The target is dUTP diphosphatase from Spiroplasma.

Target sequence: MLKPEILHFLAQQQRRLDDFIYKKKNIKFDSTISNKKIIAFFVELGEFINEEKSFKFWSQKPSSERSVLLEEYIDGIHFIVSIGNEVGYNFLEYPAATFNKNLSIEIIYFNIIQSLASYILDKTVFNYQNLLRDFLTISQAFDFTEEEIIGAYNKKNKINFNRQEENY

Starting minibinder sequence: MTKEEKFKKAYEKAEKLADKLEPGTAEFLDKLVEIIEEAFPEDDEEDSTYFAIAYRRIVRDFVDPNGPAARRRRRRRR

This is the structural model for those sequences.
């Protein structure tokens, strides 16, 4: 389970990146950008599901390698913490949650989709917290460690900074 | 300096920081990030990995109520 201090770290690094991008690209934040972040999160969730592969009842292919799953998960984390920063969520107040080991992966995905829909309809801190909790359940289901998440996040974040500097 | 020596120095700076700022507050954590970034500044996989280890270890030790640094600091205050 990701502790609030880890979530705080991720959110602060995401704020640095987002502020850099907005300034570099001369982007004014507005509701259009907010909606695009939500769509991007949904796309990244779909890419994780596509690499995880359990929905493919017609196939016997196993899930992709752990490193690929982690990379897709980190892409989703970038957007969900960016959304949390936008809504003013205080990650240090993220409540401790118990992981239900009996949840199937399909139920985990359905919970995320439902909480995402609720957040889209009413963008409150409460609805954001439910979406965050549901998305973070993936890290518990796949045993992604805090060190793996911090490390992969930092690596991807540095790549994202470098790409922005190189794309005039 | 070796990565272990860099970690040890960062840990010592975190101890001093904890004298000034309550561990687990946003201010403490943000300053801690600065300390660890100074120790592991390179844009490569090695420093990114050591950063992750250091941040998680120091948070565990200072912020978790059962962490060794948290326990030592409570005893000094009694």
């Amino acid at each position: 389970m990701l502790k609030p201090e880890i979530l705080h770290f991720l959110a602060q690094q995401q704020r640095r990146l987002d502020d850099f991008i907005y300034k570099k690209k001369n982007i004014k934040f507005d509701s259009t950008i907010s909606n695009k972040k939500i769509i991007a999160f949904f796309v990244e969730l779909g890419e994780f599901i596509n690499e995880e592969k359990s929905f493919k009842f017609w196939s016997q292919k196993p899930s992709s390698e752990r490193s690929v799953l982690l990379e897709e998960y980190i892409d989703g984390i970038h957007f969900i913490v960016s959304i949390g920063n936008e809504v003013g969520y205080n990650f240090l107040e993220y409540p401790a949650a118990t992981f239900n080991k009996n949840l199937s992966i399909e139920i985990i995905y359905f919970n995320i989709i439902q909480s995402l829909a609720s957040y889209i309809l009413d963008k409150t801190v409460f609805n954001y917290q439910n979406l965050l909790r549901d998305f973070l359940t993936i890290s518990q289901a796949f045993d992604f460690t805090e060190e793996e998440i911090i490390g992969a996040y930092n690596k991807k974040n540095k790549i994202n900074f470098n790409r922005q500097e190189e794309n005039y | 300096m070796t990565k272990e020596e860099k970690f040890k120095k960062a840990y010592e700076k975190a101890e001093k920081l904890a004298d000034k700022l309550e561990p687990g507050t946003a201010e403490f954590l943000d300053k801690l990030v600065e300390i660890i970034e100074e120790a592991f500044p390179e844009d490569d996989e090695e420093d990114s990995t050591y950063f992750a280890i250091a941040y998680r270890r120091i948070v565990r030790d200072f912020v978790d109520p059962n962490g060794p640094a948290a326990r030592r600091r409570r005893r000094r205050r009694r």

All structures and outcomes here were computed, so statements about binding are predictions that no experiment has checked.

The first variant introduced E42Q and R56V into the binder. E42, in a loop, made a backbone hydrogen bond to target K158, while R56, on helix 3, lay against target E146 and E147 and formed a salt bridge with E146. Computed binding went up sharply, and this variant became the reference, the design on which further mutations were made. Q42 kept the backbone bond and added packing and a hydrogen bond with target N154. V56 still touched both glutamates, suggesting that a compact side chain sufficed there. Binder Y55 also reached target I150, and binder D43 traded its salt bridge and packing with K158 for a backbone bond. The gain could not be assigned to either mutation alone.

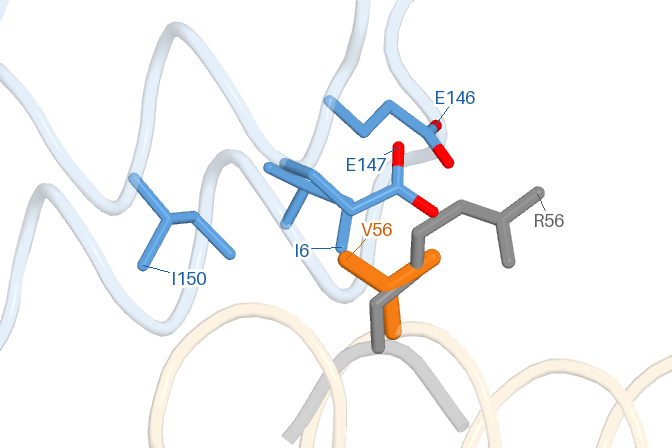
R56V near target I6, E146, E147 and I150, with the old side chain gray, the new one orange and target residues blue. Only one of the repeated predictions is pictured each time, with dashes for its possible hydrogen bonds; the description keeps to bonds found in a majority of the models.

Next came F7Y on helix 1, with S48I and Y50M on helix 3, all at positions without steady target contact. The variant outperformed the reference in silico and replaced it. Only I48 joined the interface, settling against target G151. Glycine leaves room on a helix surface that a branched hydrophobic side chain can fill, a plausible source of the gain, although the other mutations may have contributed.

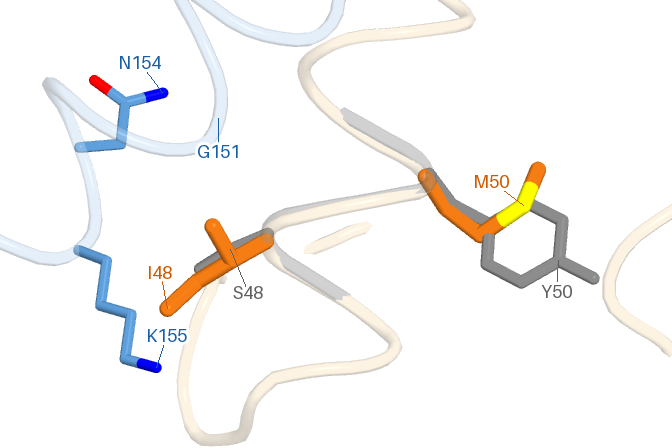
S48I and Y50M, with target G151, N154 and K155.

The third variant paired D43M with F51E. Loop residue D43 had a backbone hydrogen bond to target K158, and F51, on helix 3, rested against target F9. The pair was predicted to be strongly deleterious and was dropped. No reliable binding arrangement emerged. Putting a charge where an aromatic ring had met another ring was probably costly, though D43M could have shared the blame.

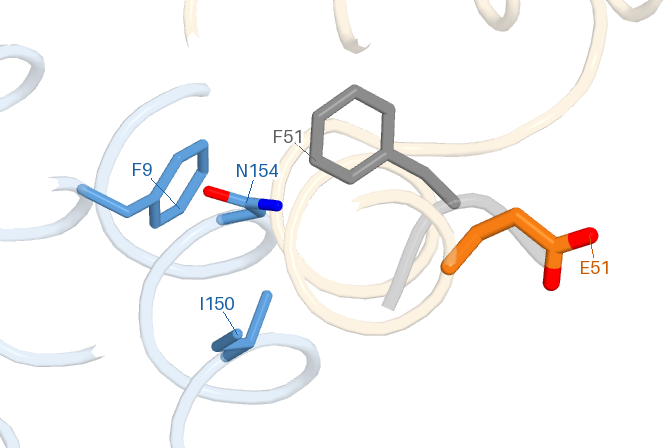
F51E laid onto the earlier design's pose, with target F9, I150 and N154.

E45M and A52E both altered helix 3, where E45 had packing and a salt bridge with target K155, and A52 sat against target E147 and I150. This variant ranked far lower and was set aside. M45 touched K155 but could not pair with its charge. E52 contacted I150 and G151, hydrogen bonding to the latter's backbone, while binder I48 lost G151. The new bond apparently did not make up for a lost salt bridge and a larger, charged residue in alanine's place.

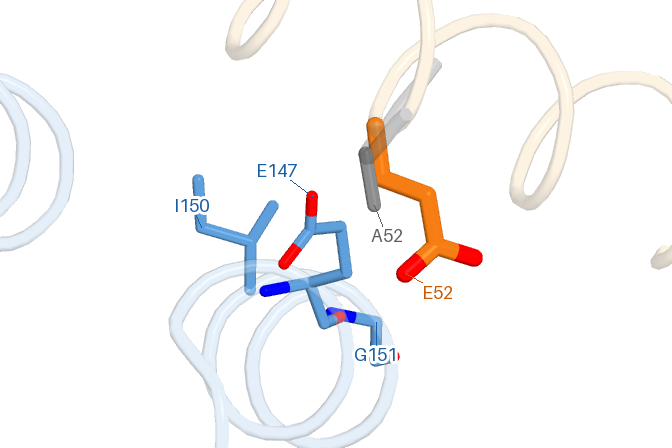
A52E beside target E147, I150 and G151.

A52W was then combined with Y55V. A52 bordered target E147 and I150, and Y55, also on helix 3, touched target I6, F9 and I150 and hydrogen bonded to the backbone of target E5. Computed binding fell steeply, so the reference stood. The complex could not be modelled with confidence. Tryptophan may have been too large for its site, and valine too short to span the surface that tyrosine had covered.

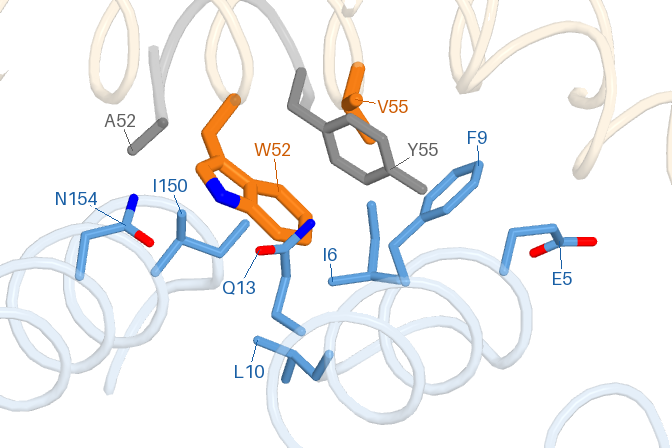
A52W and Y55V among target E5, I6, F9, L10, Q13, I150 and N154.

The sixth variant carried F28W and V33T on helix 2. F28 had no lasting contact with the target, whereas V33 leaned on target F9. The combination was predicted to be beneficial and became the new reference. W28 stayed off the interface, and T33, similar in shape to valine, kept the F9 contact. These contacts did not explain the improvement.

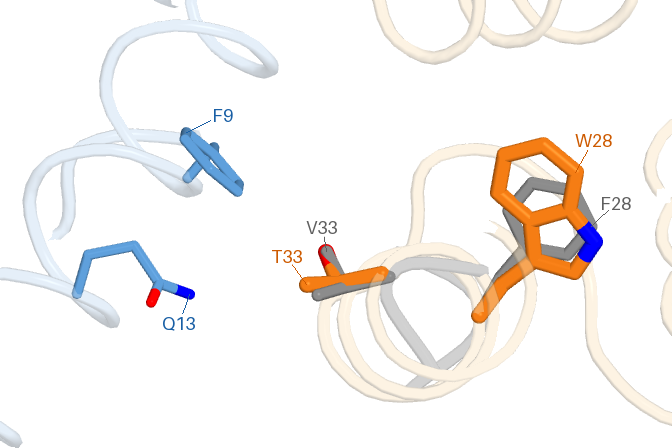
V33T and F28W, with target F9 and Q13.

I48M and I53L followed on helix 3. In the reference, I48 lay against target G151 and K155, and I53 only grazed target E147. The variant underperformed in silico and was not kept. L53 made fuller contact with E147, but M48 left G151 and lay along target K155 and K158. Flexible methionine may have fitted the space over the glycine less well than isoleucine.

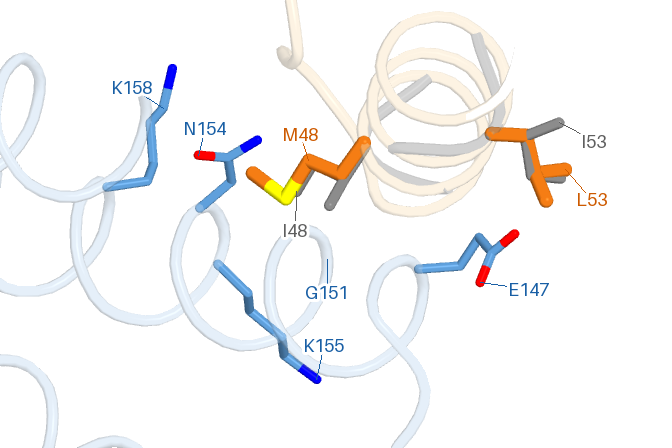
I48M and I53L near target E147, G151, N154, K155 and K158.

Y55F and V56L changed neighboring residues. Y55 bonded to the backbone of target E5 and covered I6, F9 and I150, while V56 touched target E146 and E147. The result ranked lower, leaving the reference in place. L56 added contacts with target I6 and I150, but F55, lacking a hydroxyl, lost the E5 bond and also left I150. The tyrosine's interactions seemed to be worth more than leucine's extra reach.

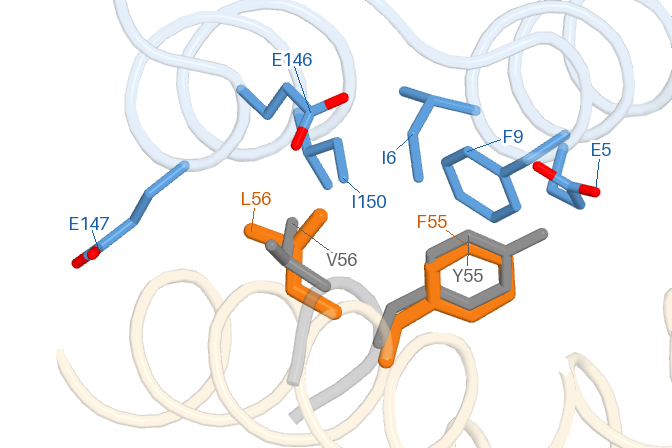
Y55F and V56L with target E5, I6, F9, E146, E147 and I150.

The ninth variant combined L29Y and A52V. L29, on helix 2, nestled among target E5, H8 and L92, and A52 met target E147 and I150. These mutations were predicted to be highly deleterious and were discarded. The binder had no dependable placement on the target. Both side chains had grown, so crowding at either site was a reasonable explanation.

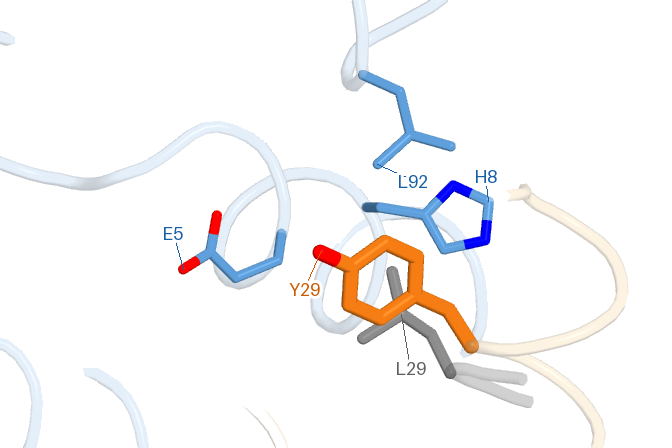
L29Y beside target E5, H8 and L92.

L29I was tried with E37D, both on helix 2. L29 contacted target E5, H8 and L92, and E37 formed a salt bridge with target R16. Computed binding dropped a long way, and neither change was retained. I29 kept the same partners, while the shorter D37 lost steady contact with the target. The missing salt bridge was the visible change, but isoleucine's branching near the backbone could also have altered the fit or the helix.

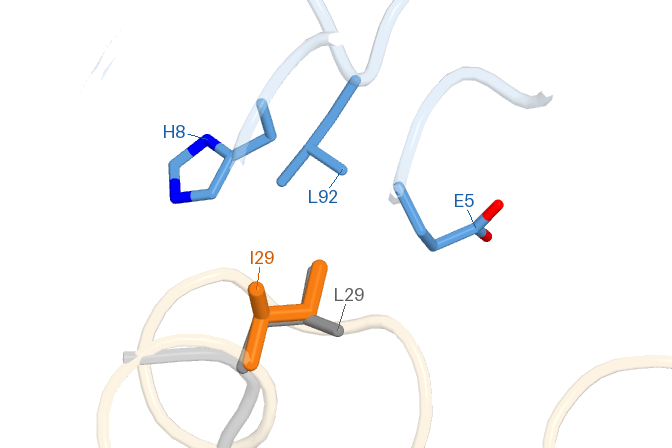
L29I with target E5, H8 and L92.

E37D appeared again, now with T33V. T33 had rested on target F9, and E37 had paired with target R16. The predicted effect was neutral, and the reference was unchanged. V33 kept the F9 contact, D37 again failed to reach R16, and binder F51 lost target I150. The R16 salt bridge therefore looked dispensable here. That pointed to L29I as the main cost in the previous variant, unless valine at 33 was offsetting a penalty from E37D.

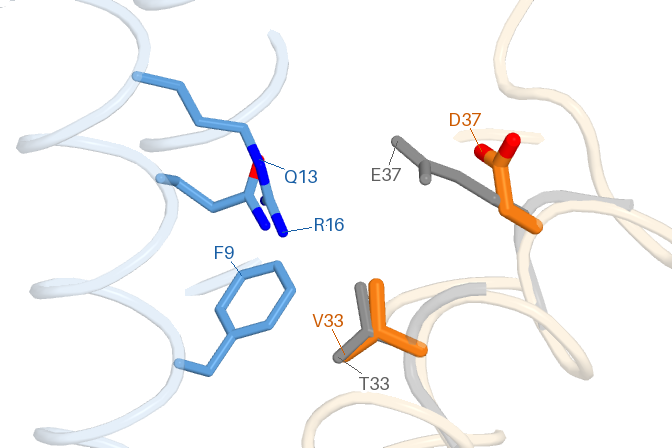
T33V and E37D near target F9, Q13 and R16.

The twelfth variant made T33D and E37D, replacing the same partners of target F9 and R16. It ranked lower than the reference and was not adopted. D37 was again out of contact, but D33 touched F9, hydrogen bonded to target Q13 and took over the salt bridge with R16. Since only position 33 differed from the preceding variant, aspartate appeared less suitable than valine despite those bonds, perhaps because a charge beside an aromatic ring is costly to strip of water.

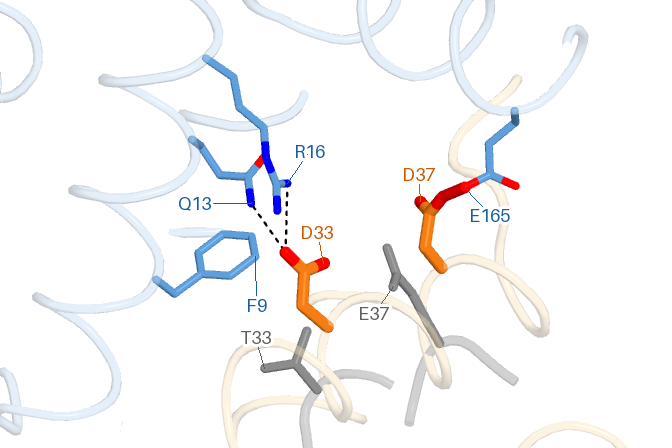
T33D and E37D with target F9, Q13, R16 and E165.

L29Y, D30E and A52T were introduced together. L29 sat among target E5, H8 and L92, D30 hydrogen bonded to H8, and A52 faced target E147 and I150. The variant underperformed badly in silico and was dropped. Its position on the target was too uncertain for contacts to be read. As in the ninth variant, enlarging residues 29 and 52 may have caused crowding, and the effect of D30E could not be separated.

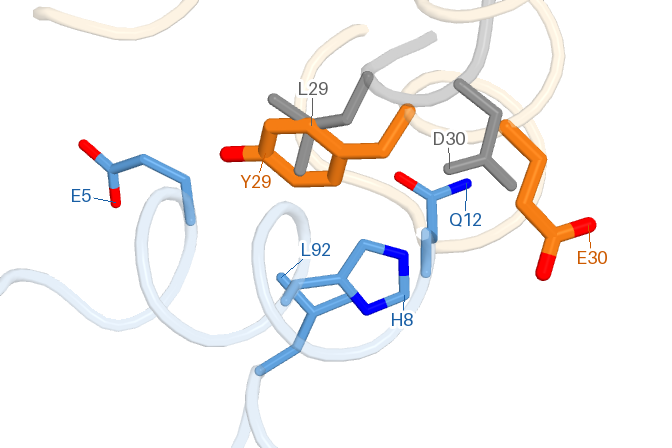
L29Y and D30E near target E5, H8, Q12 and L92.

A26D on helix 2 was paired with V59I on helix 3. A26 just brushed target H8 and L92, and V59 lay against target E5. Computed binding went down markedly, so the reference was retained. D26 gained packing and a hydrogen bond with H8, and I59 still met E5. However, binder Y55 lost its bond to the E5 backbone and binder E37 its salt bridge with target R16, suggesting that the larger residues had nudged the binder out of position.

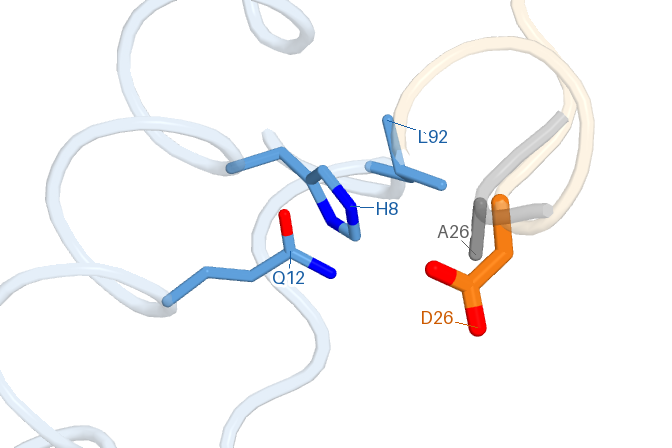
A26D beside target H8, Q12 and L92.

The fifteenth variant joined I48M to Y55K. I48 covered target G151 and K155, while Y55 spanned target I6, F9 and I150 and bonded to the E5 backbone. It ranked much lower and was not carried forward. M48 again shifted to target K155 and K158, and K55 retained only F9. Binder F51 also lost target I150, and binder A52 lost target E147. A slender, charged lysine was probably a poor substitute for a ring on this hydrophobic patch.

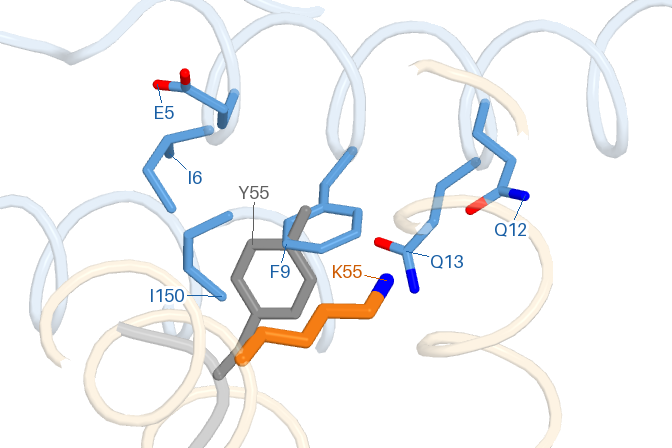
Y55K among target E5, I6, F9, Q12, Q13 and I150.

E45L and Y55M replaced the binder's salt bridge partner for target K155 and the tyrosine that met target E5, I6, F9 and I150. The prediction was strongly deleterious, and the reference stayed. L45 made no steady contact, while M55 kept F9 and I150 but lost I6 and the E5 backbone bond. Hydrophobicity alone seemed insufficient at 55, though the lost salt bridge may also have mattered.

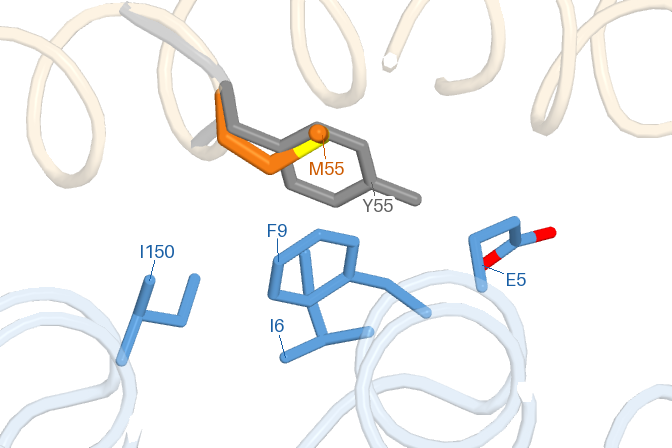
Y55M with target E5, I6, F9 and I150.

T33F was combined with D43E. T33 touched target F9, and D43 formed a salt bridge with target K158 in the reference. This variant underperformed in silico and was not kept. F33 spread across target F9, Q13 and R16, while E43 scarcely reached K158. Binder E37 lost its bridge to R16, Q42 its backbone bond to K158, and F51 its contact with target I150. The bulky ring, the longer loop residue or both may have disturbed their neighbors.

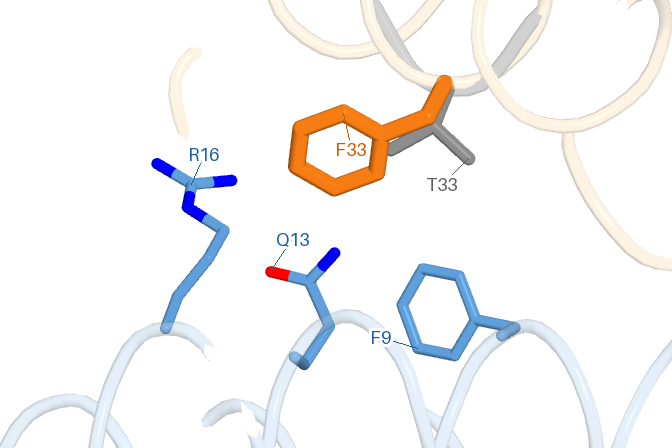
T33F near target F9, Q13 and R16.

The best design was the sixth variant, which carried F7Y, F28W, V33T, E42Q, S48I, Y50M and R56V. It ranked far higher than the starting design, and its interface was predicted with confidence.

Final sequence: MTKEEKYKKAYEKAEKLADKLEPGTAEWLDKLTEIIEEAFPQDDEEDITMFAIAYVRIVRDFVDPNGPAARRRRRRRR

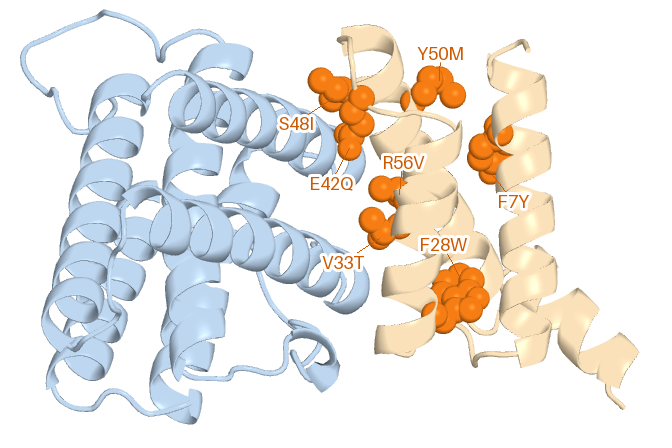
The whole final complex, with the target pale blue, the binder pale orange and side chains that differ from the start as orange spheres.

The predictions favored a binder that covered the target's hydrophobic I6, F9 and I150 with aromatic residues, F51 and Y55, the tyrosine also bonding to the backbone of target E5. Around them, the preferred binder residues were leucine at 29 against target E5, H8 and L92, a small uncharged threonine or valine at 33 beside F9, isoleucine at 48 over G151, alanine at 52, and valine at 56, 59 and 63. Polar contacts completed the interface: binder D30 with target H8, Q42 with N154 and K158, D43 with K158, and E45 with K155. The bridge from binder E37 to target R16 appeared less important.

The computed results argued against enlarging binder residues 26, 29 or 52, replacing Y55, removing the charge at 45, or placing an acid at 33 or 51. Because mutations were always made in groups, these preferences remained inferences. Added contacts often accompanied a lower rank, so the predictions favored side chains that fitted their own site while preserving the interactions around them.